Scientist: The target is a PRC-barrel domain-containing protein, possibly just one domain of it: MESSFGKEMLGRIVQDRKGKEVGTLVDFVIDISNGEISDLVIAFGNNLDVSRVSYPSKDGNVFIPSTDVSSFGQVILLKI

The starting binder is a nanobody: QVQLVESGGGVVQPGRSLRLSCAASGFTSSIIIMGWYRQAPGKQRELVARIFTEDGGTNYADSVKGRFTISRDNSKNTMYLQMNSLKPEDTAVYYCAAIARELSGRLYLYWGQGTQVTVSS

Backbone model:
Amino acid sequence: MESSFGKEMLGRIVQDRKGKEVGTLVDFVIDISNGEISDLVIAFGNNLDVSRVSYPSKDGNVFIPSTDVSSFGQVILLKI
Amino acid sequence: QVQLVESGGGVVQPGRSLRLSCAASGFTSSIIIMGWYRQAPGKQRELVARIFTEDGGTNYADSVKGRFTISRDNSKNTMYLQMNSLKPEDTAVYYCAAIARELSGRLYLYWGQGTQVTVSS
């Protein structure tokens, strides 16, 4: 349920399609039964506008479906 | 058909070194992250080190910083863990892991079978 893939060490900046920072990748949500990663866990800190994202949020994190990620470079880019 | 195969484990004395290898095969999709995890008896599996394949960026658990180095040979699709200054608390089964993006766009986590590392006098 709350198990993580090693959340404290991912650390990549996540940006929306327009290049605006959404937050920092801190973990993945993994279905233990089949290994599918359903969501990225994104910490949005004090300097992020949470109101501009429509994704679920909890305890300072937003949960973005893995299928909404465009690329995994130095910056993680979302399709939206 | 996707496989991750670890090698290089063994029994060594404290203060010695080991080098683990993880050979990845059968991936037709892009691997985006590879890593080493370990599990000691009676404990949960924990991250040791991780590497992003695009730029080679790495992360380490605090308990291994300065002693362990993760690296990857893109030409051989092989990941390594150089483990220096080994301590008895490093005793565990070490697992290779990879996150890959399948053609569907979905991400999947794959595990190897594990290799035993035992550090004891």

Where do they meet?

Colleague: Numbering runs sequentially along each chain, without an antibody scheme. The binder's framework meets target loop residues F5 and M9, and CDR2 reaches M9, L10, R12 and G73. CDR3 pairs its backbone with target G35 and I37 and lies against F5, F28 and F72. No experiments stand behind these structures or binding outcomes; all are predictions. Each variant is compared with the template, the best design so far.

Scientist: Judge the binder's Y108F variant: does binding drop?

Colleague: No, predicted binding holds steady. Either ring at this CDR3 position rests against target E36, so the hydroxyl seems dispensable. The starting design remains the template.

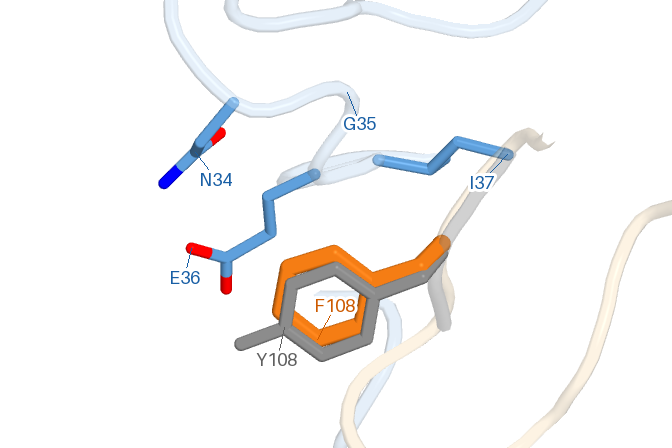
Y108F near target G35, E36 and I37, with the old side chain gray, the new one orange and target residues blue. In every panel, a dashed line is a polar contact in that particular model; the description keeps to bonds found in a majority of the models.

Scientist: Are R50W, G57E and N59Y together bad news for binding?

Colleague: Neither good nor bad, as modelled, so none is kept. In CDR2, E57 gains a salt bridge with target R12. W50 and Y59 lie against target M9, but hydrogen bonds to the target backbone at F5, M9 and G73 disappear. Gains and losses may cancel.

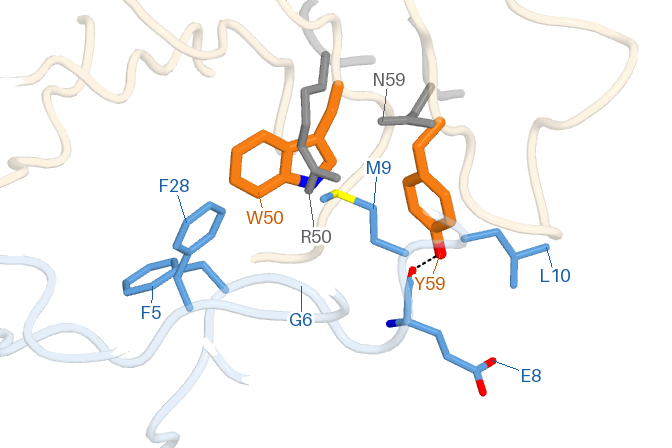
R50W and N59Y near target F5, M9 and L10.

Scientist: I'm worried R50F with G57E might wreck binding. Should I be?

Colleague: No, the pair is predicted to leave binding alone. Binder F50 touches target M9 and L10 without arginine's hydrogen bond to F5, while E57 again pairs with target R12. The extra salt bridge brings no net benefit in this combination, and the template stays.

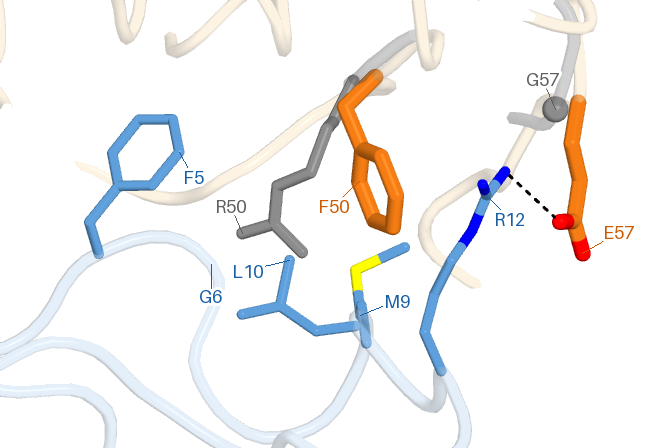
R50F and G57E beside target M9, L10 and R12.

Scientist: Label G57Y with L109N as gain, loss or neutral.

Colleague: A large predicted loss, with no reliable placement on the target. Binder L109 had covered target F5 and made a backbone hydrogen bond with G35. Polar asparagine may suit that aromatic neighbour poorly, although the bulky tyrosine could also be responsible.

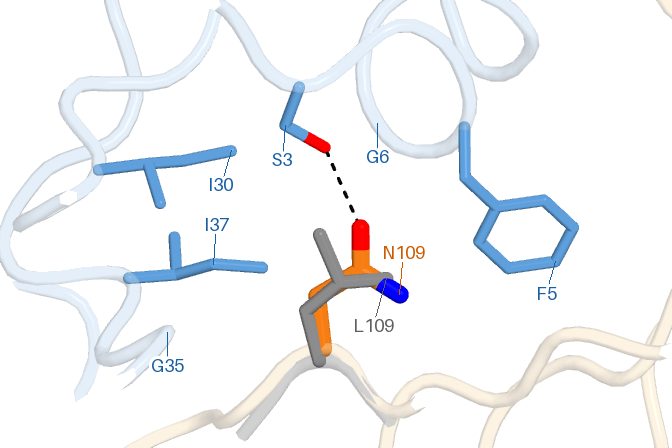
L109N near target F5, I30, G35 and I37.

Scientist: Does L109V compromise binding relative to the template?

Colleague: No, it matches it in the prediction. Valine preserves the backbone bond to target G35 and contacts F5, I30 and I37. A smaller hydrophobic side chain apparently serves this patch equally well. Leucine stays.

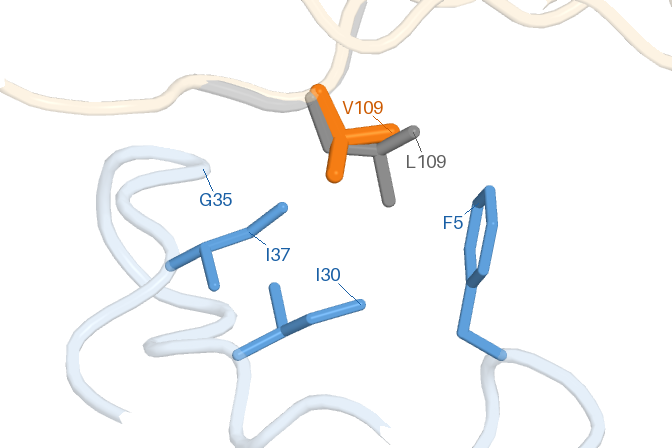
L109V among target F5, I30, G35 and I37.

Scientist: Judge F52W: does binding drop?

Colleague: No, predicted binding climbs, and W52 enters the template. Phenylalanine at this CDR2 position lay against target R12 alone, whereas tryptophan also reaches L10 and L25. Its larger ring probably buries more hydrophobic surface while keeping the arginine contact.

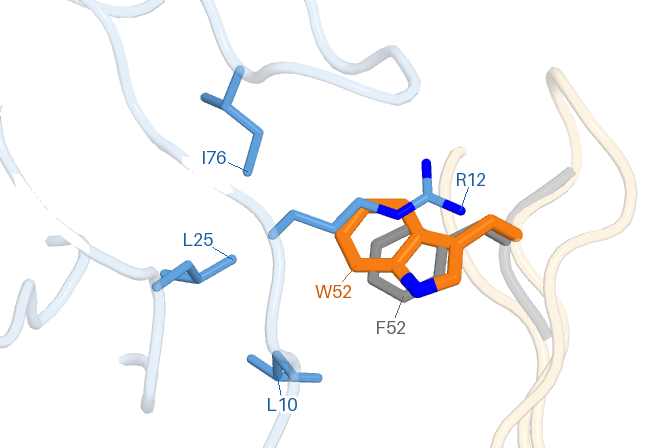
F52W beside target L10, R12 and L25.

Scientist: Is combining W52E, D55Q and R106Y bad news?

Colleague: Yes, very bad news for predicted binding, and no dependable pose emerges. The mutations remove the ring that covered target L10 and L25, plus the charges behind two salt bridges: binder D55 to target R12, and binder R106 to target E36. Their shares of the damage cannot be separated.

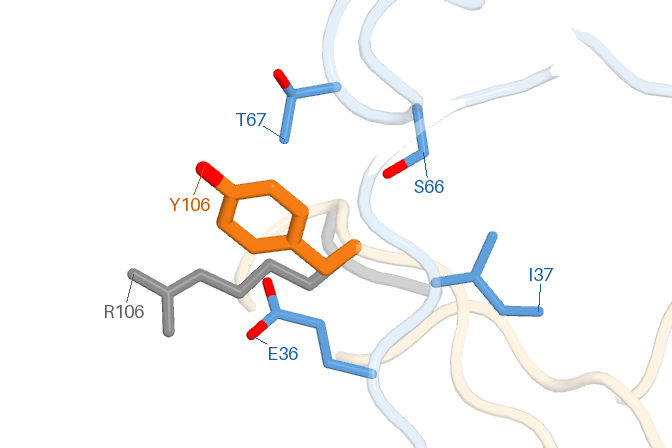
R106Y, overlaid on the template's pose, near target E36, I37 and S66.

Scientist: Should I worry that E54Y with R101H might wreck binding?

Colleague: Binding is predicted to worsen, yes. Binder Y54 leans on target G73 and Q74 but loses glutamate's hydrogen bond to G73. In CDR3, R101 had bonded to the backbone of target V69 and S70 and lain against F72, which histidine only grazes. Losing these backbone bonds may explain the decline.

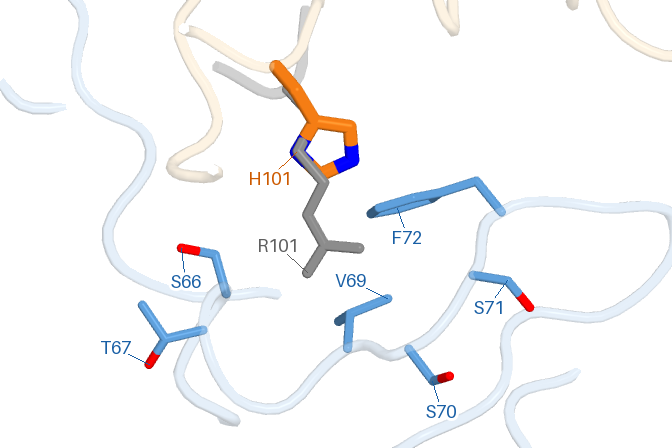
R101H near target V69, S70 and F72.

Scientist: Is Y108K a gain, a loss or neutral?

Colleague: Neutral, as computed, so it is not adopted. Lysine only brushes target N34 through I37, where tyrosine rested on E36. Elsewhere, binder L107 gains target F28, while binder W111 loses target F5. A ring at 108 seems optional.

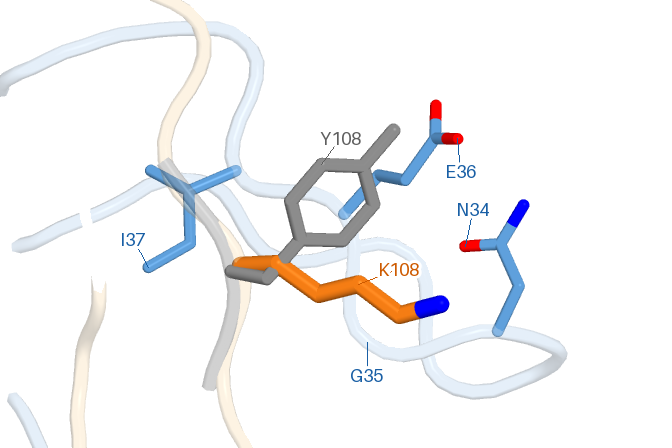
Y108K beside target N34, G35, E36 and I37.

Scientist: Does R101I with Y108I compromise binding?

Colleague: Yes, severely in the prediction, leaving the pose uncertain. Isoleucine cannot reproduce arginine's hydrogen bonds to target V69 and S70. Since binder position 108 tolerates phenylalanine and lysine, R101I is the likelier cause, though a branched residue at 108 could hurt too.

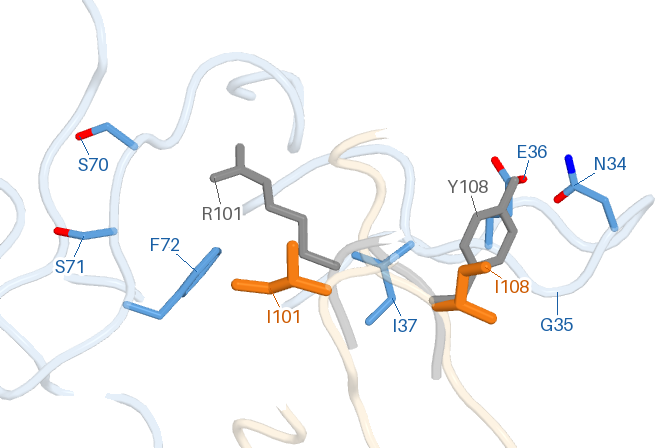
R101I and Y108I near target E36, S70 and F72.

Scientist: Judge R101P, Y108N and L109Y together: does binding drop?

Colleague: Yes, predicted binding drops sharply, without a trustworthy pose. Proline removes the arginine's bonds and constrains the CDR3 backbone, asparagine replaces the ring against target E36, and tyrosine may crowd target F5 and I30. Any of these could contribute.

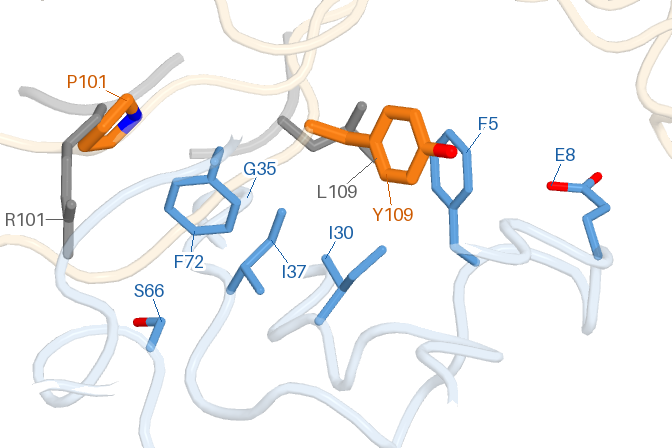
L109Y and R101P, overlaid on the template's pose, near target F5, I30 and F72.

Scientist: Is E54S with Y108F bad news for binding?

Colleague: No, the prediction is good news, and both join the template. Binder S54 hydrogen-bonds to the backbone of target F72, where glutamate bonded to G73. F108 keeps the contact with target E36. Y108F alone was neutral on an earlier template, which suggests the small polar serine helps, but E54S is not tested alone.

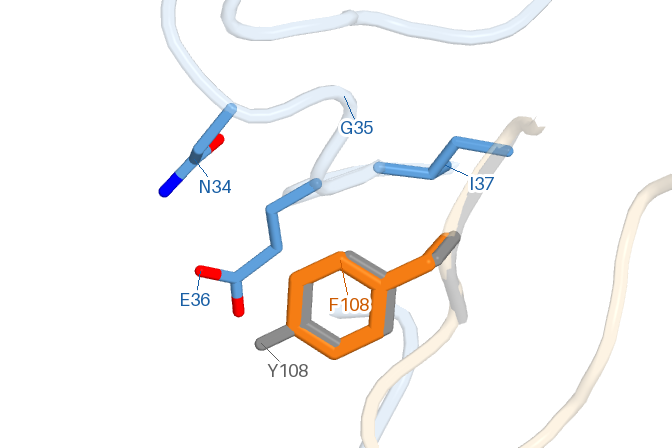
Y108F beside target N34, G35, E36 and I37.

Scientist: I'm worried about combining R50L, G57L and I99V. Should I be?

Colleague: No, they are expected to enhance binding, and all three carry forward. Binder L50 keeps the contact with target M9, L57 only skims target R12, as glycine did, and V99 trades target F28 for F5 while retaining I37. In the framework, Y37 regains its hydrogen bond to target F5, and L47 now touches F5 too. Smaller side chains at 50 and 99 may let that target loop settle better, but no single mutation can take the credit.

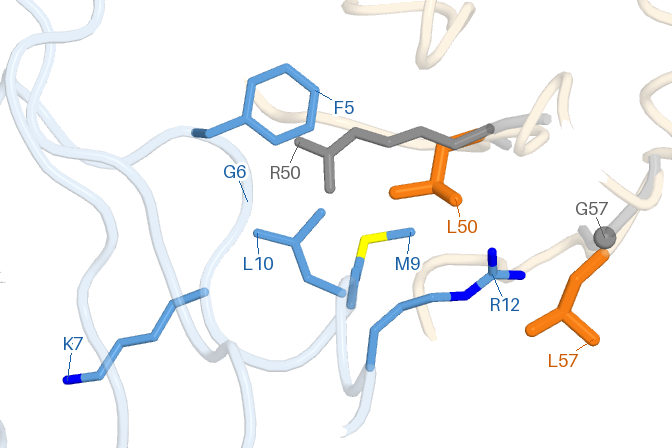
R50L and G57L near target F5, M9 and R12.

Scientist: Label G105L with L107F: gain, loss or neutral?

Colleague: A predicted loss. Binder G105 grazed target T67, and leucine there finds no stable partner. F107 keeps L107's backbone bond to target I37 and its contacts with I37, S66 and F72. However, binder W52 loses target L25 and binder R101 loses F72. The added bulk may shift the binder at a cost to other contacts.

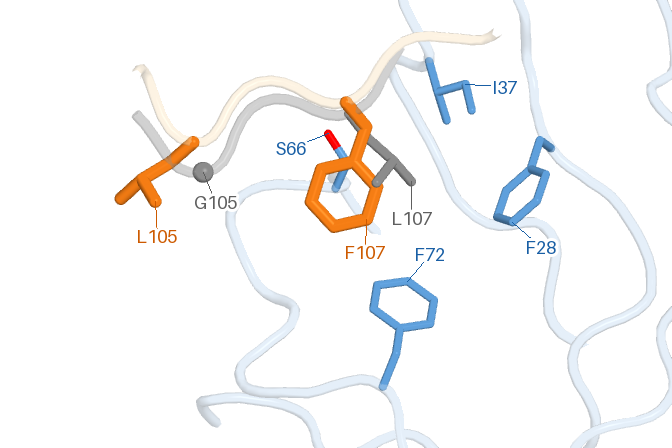
L107F and G105L near target F28, I37, S66 and F72.

Scientist: Does S54T compromise binding relative to the template?

Colleague: No, modelled binding matches it, and serine stays. In this template, S54 hydrogen-bonds to target R12 and touches G73, while threonine only brushes R12, F72 and G73. That hydrogen bond appears unnecessary, so small size may matter more.

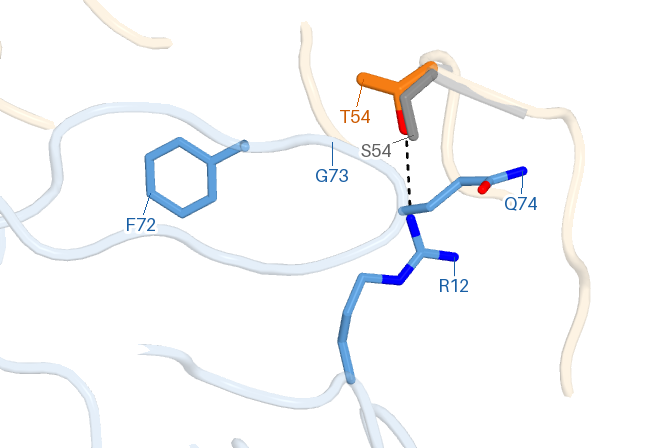
S54T beside target R12, F72 and G73.

Scientist: Judge L50R with W52F: does binding drop?

Colleague: Yes, predicted binding falls steeply. Both restore starting residues. Binder F52 touches target L10 and R12 but misses L25. R50 still meets target M9, yet framework L47 loses target F5 and G6. This fits tryptophan's earlier benefit and suggests that arginine also disturbs the fit of that target loop.

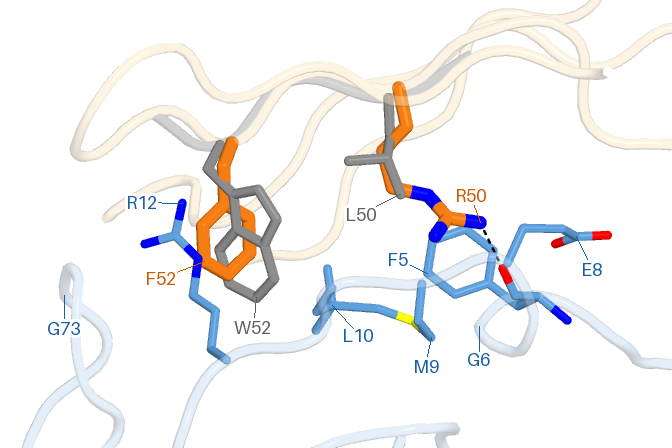
W52F and L50R near target F5, M9, L10 and R12.

Scientist: Would W52P with F108D be bad news?

Colleague: Yes, the prediction is far worse, with no convincing bound arrangement. Proline cannot span target L10, R12 and L25 as tryptophan does. Aspartate puts a negative charge where the ring met target E36, possibly adding repulsion.

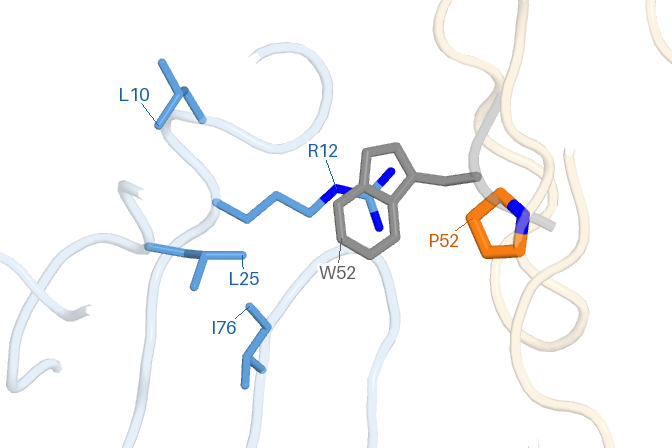
W52P beside target L10, R12 and L25.

Scientist: Should I fear for binding with I32D and L107T?

Colleague: Yes, it is predicted to worsen greatly, and the pose is unresolved. Binder I32, in CDR1, and L107 both lay against target F72, with L107 also meeting I37 and S66. Charged or polar replacements probably suit this largely hydrophobic patch poorly, though neither is isolated.

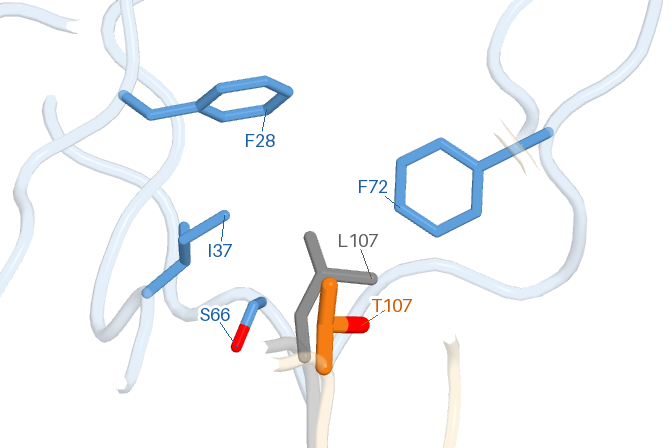
L107T, overlaid on the template's pose, near target I37, S66 and F72.

Scientist: Gain, loss or neutral for W52Q with N59Y?

Colleague: A large computed loss, without a reliable pose. Glutamine gives up the broad ring against target L10, R12 and L25, and tyrosine replaces the asparagine bonded to target M9's backbone. N59Y appeared earlier in a neutral combination, so suspicion leans toward W52Q.

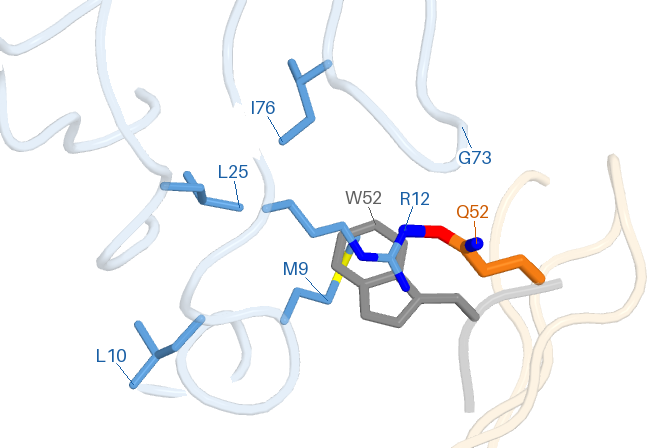
W52Q near target L10, R12 and L25.

Scientist: Which design is best overall?

Colleague: The template carrying R50L, F52W, E54S, G57L, I99V and Y108F: QVQLVESGGGVVQPGRSLRLSCAASGFTSSIIIMGWYRQAPGKQRELVALIWTSDGLTNYADSVKGRFTISRDNSKNTMYLQMNSLKPEDTAVYYCAAVARELSGRLFLYWGQGTQVTVSS

It is predicted to bind far better than the start, with moderate confidence in its modelled interface.

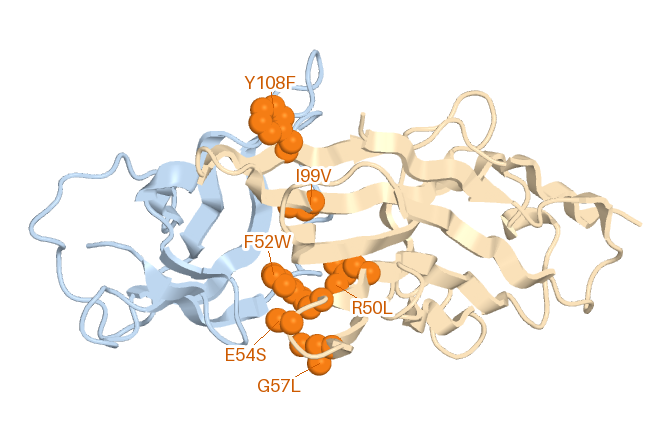
The whole final complex, with the target pale blue, the binder pale orange and side chains that differ from the start as orange spheres.

Scientist: What does this target want from a binder?

Colleague: The predictions favor hydrophobic side chains sized to each patch. The clearest case is tryptophan at binder 52, spanning target L10, R12 and L25. Around target F5, M9 and I37, they favor modest aliphatic residues alongside framework Y37 and L47: leucine or valine at 109, and L50 and V99, which are supported only as a set with L57. Binder I32 and L107 cover target F72.

Among polar contacts, the favored design keeps binder R101 bonded to the target backbone around V69, salt bridges from binder D55 and R106 to target R12 and E36, and CDR3 backbone pairing with target G35 and I37. Evidence for those charged residues comes only from combined mutations. Binder 54 does well with serine or threonine, and 108 accepts tyrosine, phenylalanine or lysine.

The predictions argue against replacing binder W52 or R101, putting polar residues at 32, 107 or 109, or adding bulk at 105 and 107 together.